Biochemist: How can a nanobody grip a site that mixes hydrophobic side chains, charged groups and exposed backbone? The target is a bacterial YCII-related domain-containing protein.

Target sequence: MVHFMLEITYTVPLEQIEPIVAEHRAFLQTGYDQGLLLMAGPQNPRIGGIVIARAASLAAIQAFFANDPYQSANVAEYRFVEFNPVKHQPWLEEWVTGNVE

Starting nanobody: QVQLQESGGGLVQPGSSLRLSCAASGFDFSNTILHWVRQAPGKGPEWVSSIGSRTGTTNYATSVKGRFSISRDNPSKTLYLQMNSLRPEDSAVYYCAALPPGVSRTIEELMKYRGQGTQVTVSS

This is the structural model for those sequences.
């Protein structure tokens, strides 16, 4: 299992983002349901969002996010940062060492 | 110091084309998302187009999509807007904009971090 921090950066003003935020959040919920996402939220200041994720590979998580409404609308760029969560709270052990079912 | 200088505007007939340029300096151009905004007299500012820095993704306001094309040349630090099939409602001052780090990505902020503008007038 490979772990990622996703940096989502809006390429358009927030006024163009706001109408599709609900669809984006519904899309993210499918990622939580599949066990791919740990947490997500907007950056402060609002220039984009951050997502903490896991997948079998970079290709797998890229394929999942290809269906993001922000991708379909061409309103954001994505940076996938792979990392090894060698230090974590004990209650995240199954997230860190577990597998997507 | 951040500098943005727009050029290429003018008075043209409907259906004409113009190419706007924006010469930039004083910031990390190749890693900055760039925008065109416009403002007609007595109207609020309107976002026109944006171009990403990482993938070069482009986006356009619905009023200009299919007619305008945004591009960038990172070596020359120049942003472009190709405007085809111009209409009277495209008449405005056109600004290029680049937000510094730590600023929310809103139209209001874009209007604070812009050049002097170039006038486009489309009139028969």

Structural biologist: It must balance nonpolar packing with hydrogen bonding. All structures and effects here come from comparing computed models, with nothing measured. Numbering runs sequentially along each chain, without an antibody scheme. Every mutation is in the binder, and each design is compared with the reference, the best so far.

Biochemist: If p.Ile33Asn/p.Gly102Gln were made, would binding suffer? Ile33 in CDR1 rests against target Thr11, and Gly102 in CDR3 grazes target Pro45.

Structural biologist: No, predicted binding improves, and this becomes the reference. Asn33 keeps the Thr11 contact and hydrogen-bonds to target Tyr10's backbone, while Gln102 stays peripheral. Binder Ser104 gains a bond to target Arg46's backbone, though binder Ser53 and Arg105 lose contacts. The new bonds may help, but neither mutation can be credited alone.

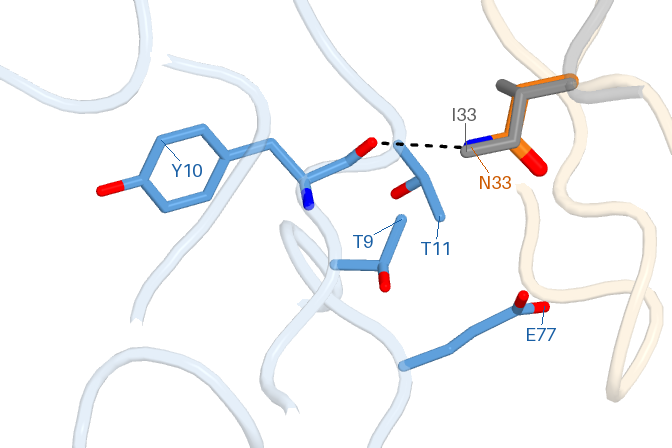
Position 33 with p.Ile33Asn near target Tyr10 and Thr11, showing the old side chain gray, the new orange and target residues blue. Each close-up shows one of several predicted models, with close polar atoms joined by dashes; the description keeps to bonds found in a majority of the models.

Biochemist: Explain what p.His35Tyr/p.Ser53Tyr does. His35 in CDR1 brushes target residues Thr11 to Pro13, and Ser53 in CDR2 brushes Glu77.

Structural biologist: It impairs predicted binding. Neither tyrosine makes much contact, while binder Asn33 and Ser50 lose their packing against target Thr11 and Val12. The added bulk may displace useful neighbours.

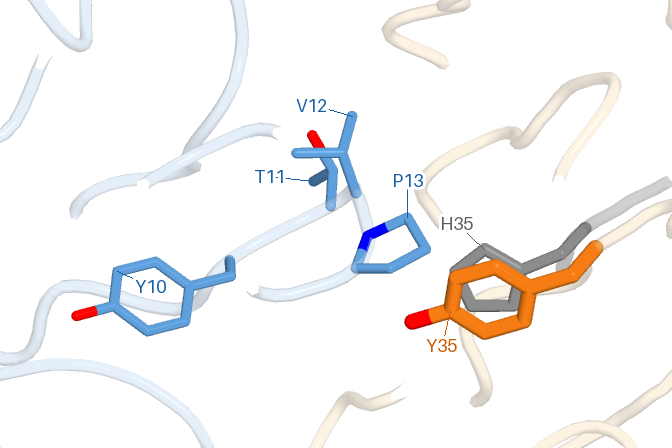
The p.His35Tyr mutation beside target Tyr10 to Pro13.

Biochemist: Give a verdict on p.Thr58Ala: tighter, looser or the same? This CDR2 threonine only skims target Asn74.

Structural biologist: About the same in the model, so the reference stands. Ala58 has no persistent contact, suggesting that the threonine contributes little.

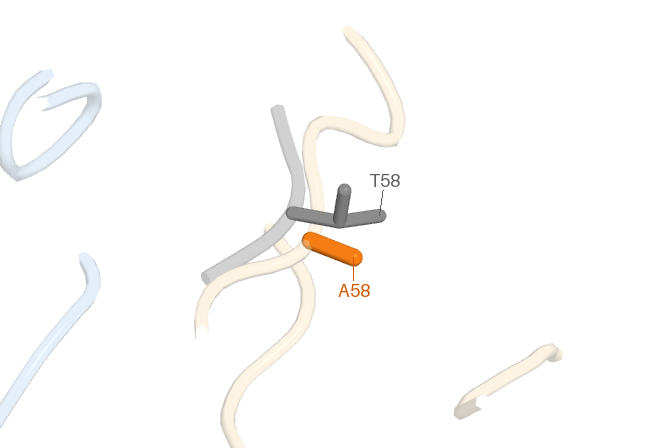
The p.Thr58Ala mutation, with no target residue near enough to draw.

Biochemist: What would you anticipate from p.Arg105Tyr? Arg105 in CDR3 lies against target Ile47 and pairs backbone to backbone with Leu14 and Arg46.

Structural biologist: A large predicted decline. Tyr105 contacts target Tyr10 and Ile47, keeping the Leu14 bond but not the Arg46 one. A broad, rigid ring may fit poorly here, though the contacts alone don't explain so large a drop.

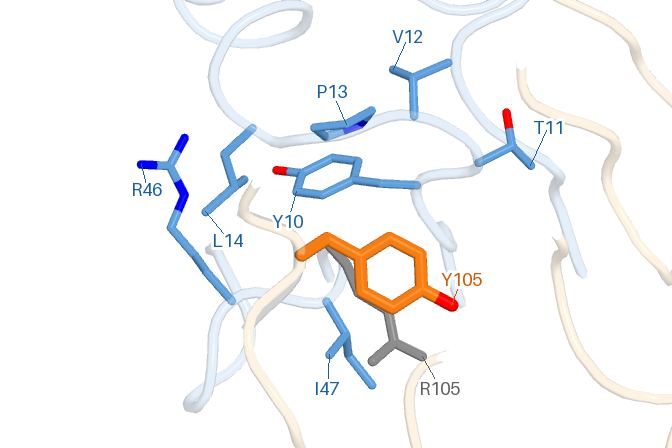
The p.Arg105Tyr mutation among target Tyr10, Leu14, Arg46 and Ile47.

Biochemist: I'm tempted to drop p.Arg54His/p.Ile107Asn. Would I miss a better binder? Arg54 in CDR2 contacts target Glu77 and Arg79, and Ile107 in CDR3 contacts target Pro13 and Glu15.

Structural biologist: No, predicted binding declines. His54 keeps Glu77 but loses Arg79, and Asn107 keeps Glu15 but loses Pro13. Lost packing may outweigh any relief from no longer having two arginines close together.

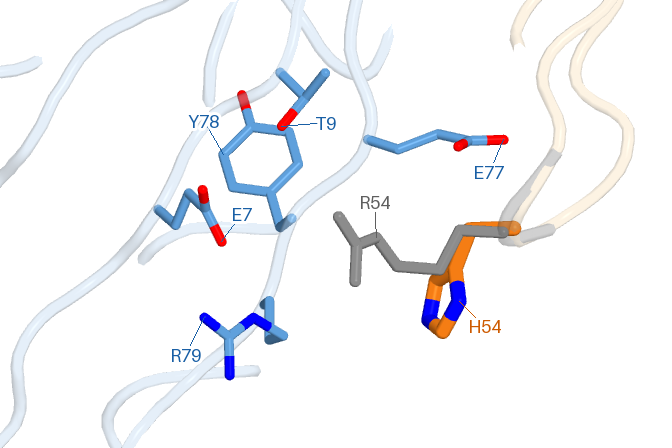
The p.Arg54His mutation near target Glu77, Tyr78 and Arg79.

Biochemist: Could p.Thr106Phe weaken the interaction? Thr106 in CDR3 lightly touches target Pro13, Leu14 and Glu15.

Structural biologist: Unlikely; predicted binding stays similar. Phe106 settles against Leu14, and a few contacts appear elsewhere. Extra contact evidently need not bring a gain, and the mutation isn't kept.

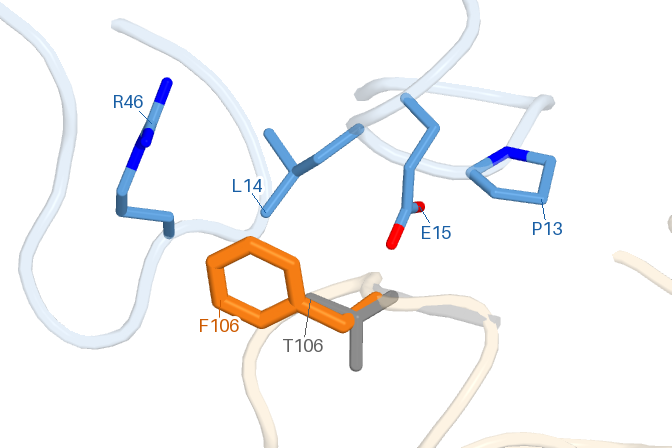
The p.Thr106Phe mutation beside target Pro13, Leu14 and Glu15.

Biochemist: Would binding suffer with p.Ser50Leu/p.Asn59Phe? Both CDR2 residues touch target Val12. Ser50 hydrogen-bonds to the target backbone at Thr11, and Asn59 does so at Ala73 and Asn74.

Structural biologist: Yes, it is predicted to suffer badly. The binder can't be placed reliably, so its new contacts are unknown. Larger hydrophobic side chains cannot supply those hydrogen bonds and may crowd the interface, but either mutation could be responsible.

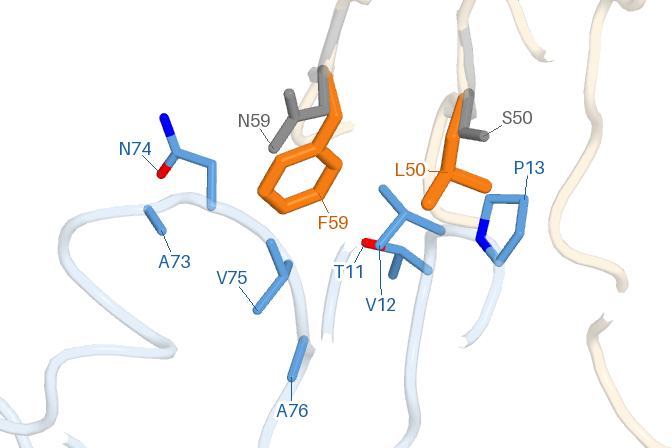
The p.Ser50Leu/p.Asn59Phe variant laid onto the reference pose, near target Thr11, Val12, Ala73 and Asn74.

Biochemist: What does p.Leu110Thr do? Leu110 in CDR3 leans on target Pro13.

Structural biologist: It weakens modelled binding. Thr110 makes no lasting contact, probably because this shorter, more polar side chain cannot cover the proline's nonpolar ring.

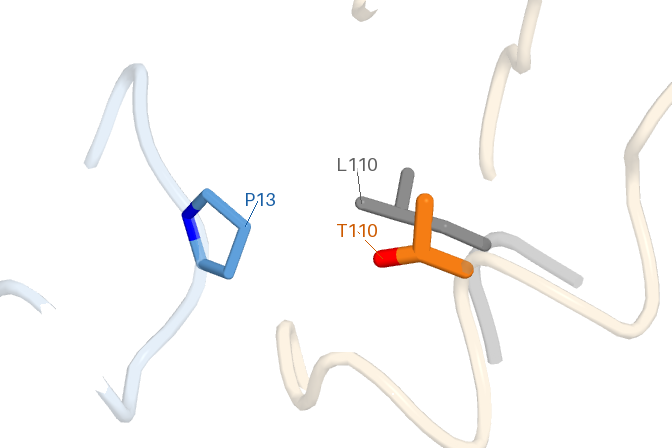
The p.Leu110Thr mutation near target Pro13.

Biochemist: Tighter, looser or the same for p.Arg105Ile? The arginine still touches target Ile47, with backbone bonds to Leu14 and Arg46.

Structural biologist: Tighter, by prediction, and this becomes the reference. Ile105 keeps the Leu14 bond and trades Arg46 and Ile47 for packing against target Thr11, Val12 and Pro13. A compact, branched hydrocarbon plausibly suits that largely nonpolar stretch. Binder Ser53 and Thr57 also gain backbone bonds to target Glu77, while binder Ile107 loses most of its contact.

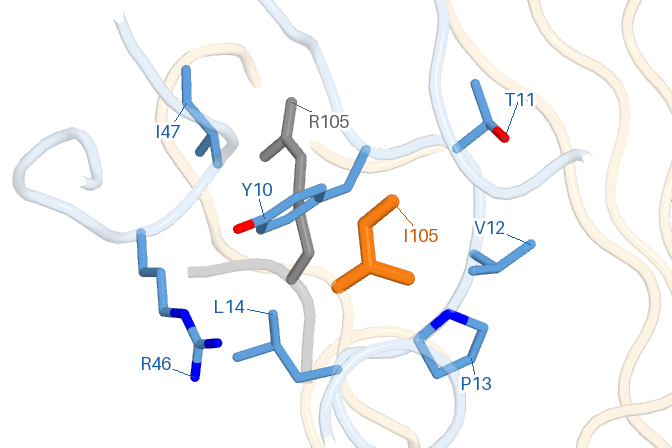
The p.Arg105Ile mutation among target Tyr10 to Leu14, Arg46 and Ile47.

Biochemist: What would you expect from p.Ser50Glu? Ser50 still bonds to target Thr11's backbone and touches Val12.

Structural biologist: A steep predicted decline, with no trustworthy bound arrangement. Glutamate is longer, charged and unable to donate serine's hydrogen bond. Together with the leucine design, this suggests that the position needs something small and neutral.

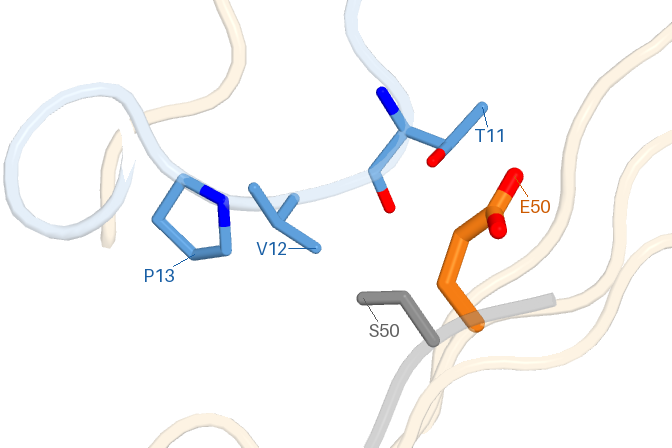
The p.Ser50Glu mutation near target Thr11, Val12 and Pro13.

Biochemist: Would skipping p.Arg54Tyr/p.Val103Pro mean missing a better binder? Arg54 now bonds to target Tyr78's backbone besides contacting Glu77 and Arg79. Val103 in CDR3 grazes target Ile47.

Structural biologist: No, computed binding is far worse, and the placement is too uncertain to describe contacts. Proline might distort CDR3, but this pair doesn't separate that from the tyrosine's effect.

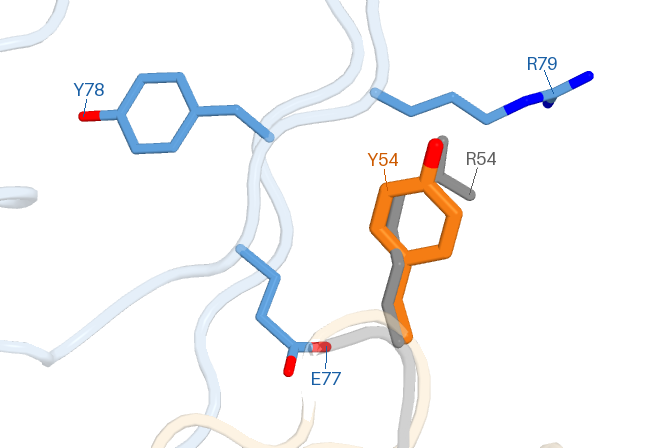
The p.Arg54Tyr mutation beside target Glu77, Tyr78 and Arg79.

Biochemist: Could p.Asn33Thr/p.Arg54Phe weaken binding? Asn33 bonds to target Tyr10's backbone, and Arg54 spans target Glu77 to Arg79.

Structural biologist: Unlikely; it is predicted to stay similar, so the reference remains. Thr33 exchanges that bond for contact with target Thr11. Phe54 keeps its backbone bond to Glu77 and lies along Glu77, Tyr78 and Arg79. A ring therefore seems tolerable here, which casts suspicion on the previous design's proline.

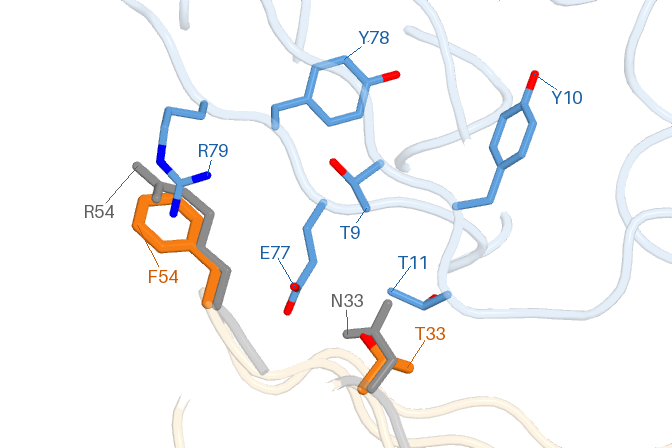
The p.Asn33Thr/p.Arg54Phe mutations near target Tyr10, Thr11 and Glu77 to Arg79.

Biochemist: If p.Gly56Phe were made, would binding suffer? Gly56 in CDR2 bonds through its backbone to target Glu77.

Structural biologist: No, it holds steady in the prediction, and the reference is unchanged. Phe56 makes the same bond and adds no packing, so the main chain probably does the work.

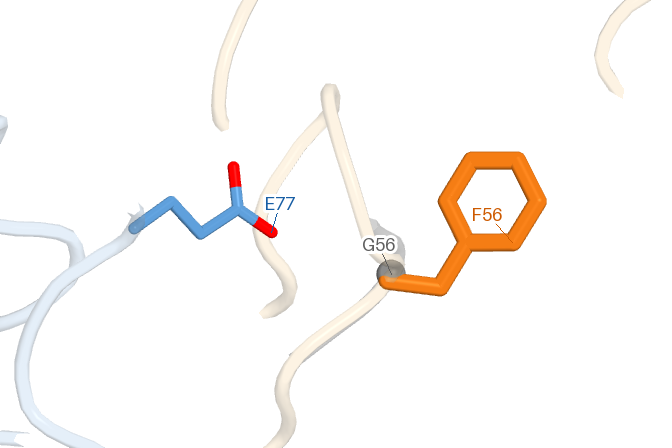
The p.Gly56Phe mutation beside target Glu77.

Biochemist: Explain the effect of p.His35Asn/p.Ser104Gly. His35 just reaches target Thr11, and Ser104 in CDR3 bonds to target Arg46's backbone.

Structural biologist: It greatly impairs predicted binding. Asn35 has no stable contact, Gly104 loses the bond, and binder Ile105 trades target Thr11 for Tyr10. Removing the hydroxyl and adding flexibility may loosen CDR3, although Asn35 could also contribute.

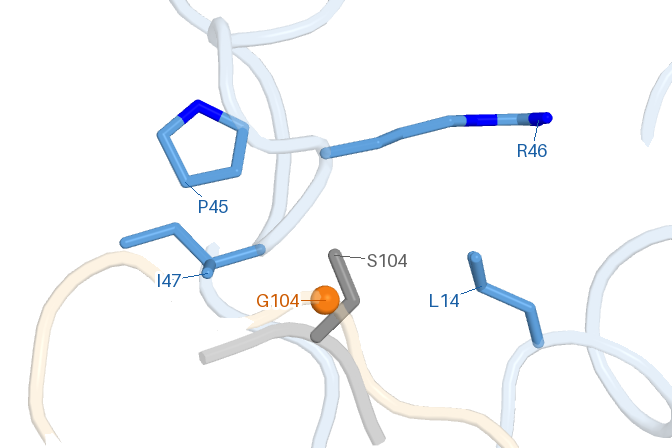
The p.Ser104Gly mutation near target Pro45, Arg46 and Ile47.

Biochemist: Your verdict on p.Ile107Pro? In this reference, Ile107 only brushes target Glu15.

Structural biologist: Much looser, as modelled. Pro107 makes no consistent contact, binder Asn33 loses its bond to target Tyr10, and binder Gly56 and Thr57 lose theirs to Glu77. Proline's constrained backbone may reshape CDR3 and shift how the whole binder sits.

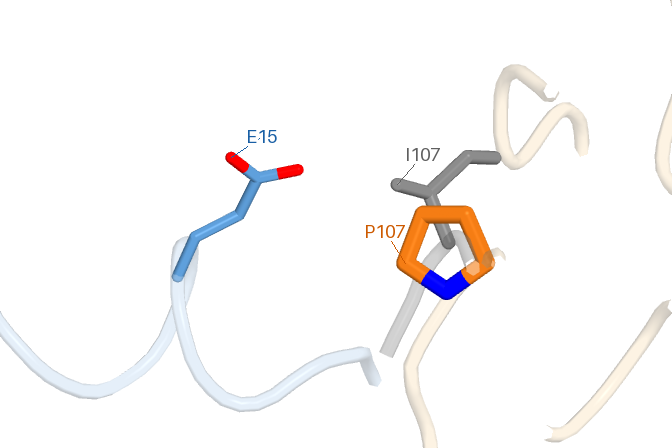
The p.Ile107Pro mutation beside target Glu15.

Biochemist: What do you anticipate from p.Thr55Lys/p.Ile105Met? Thr55 in CDR2 bonds to target Glu77 through both backbone and hydroxyl, and Ile105 covers target Thr11 to Pro13.

Structural biologist: A decline in predicted binding. Lys55 keeps the backbone bond but forms no salt bridge to replace the hydroxyl's bond. Met105 retains isoleucine's contacts, and binder Arg54 gains a salt bridge with target Glu7. The lost hydroxyl or methionine's flexibility could explain the cost.

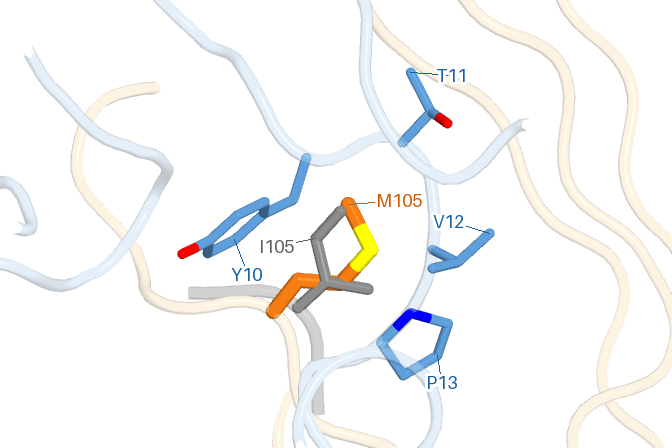
The p.Ile105Met mutation beside target Tyr10 to Pro13.

Biochemist: Which design comes out best overall?

Structural biologist: The one carrying p.Ile33Asn/p.Gly102Gln/p.Arg105Ile. Its predicted binding is far better than the starting nanobody's, and its interface is modelled with confidence.

Final sequence: QVQLQESGGGLVQPGSSLRLSCAASGFDFSNTNLHWVRQAPGKGPEWVSSIGSRTGTTNYATSVKGRFSISRDNPSKTLYLQMNSLRPEDSAVYYCAALPPQVSITIEELMKYRGQGTQVTVSS

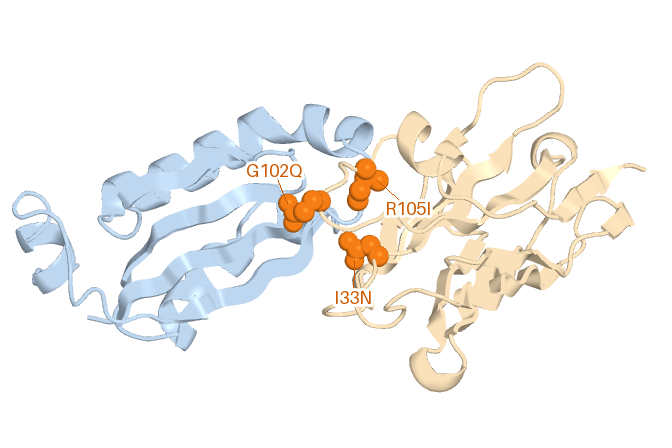
The final complex, with the target pale blue, the binder pale orange and side chains that differ from the start as orange spheres.

Biochemist: So what does this target want from a binder?

Structural biologist: The predictions favor compact hydrophobic packing surrounded by hydrogen bonds. Binder Ile105 and framework Trp47 cover target Val12 and Pro13, and leucine is preferred to threonine at binder position 110. Small, neutral, polar side chains reach the target backbone from binder Asn33, Ser50, Asn59 and Ser104, though only Ser50 is tested alone. CDR2 holds target Glu77 through its backbone and Thr55's hydroxyl, and can accommodate phenylalanine at 54 or 56 without evident gain.

In the binder, the predictions argue against bulk or charge at 50, tyrosine at 105 and proline at 107. Paired mutations also suggest caution about proline at 103, replacing His35, and removing the hydrogen-bonding groups at 55, 59 and 104.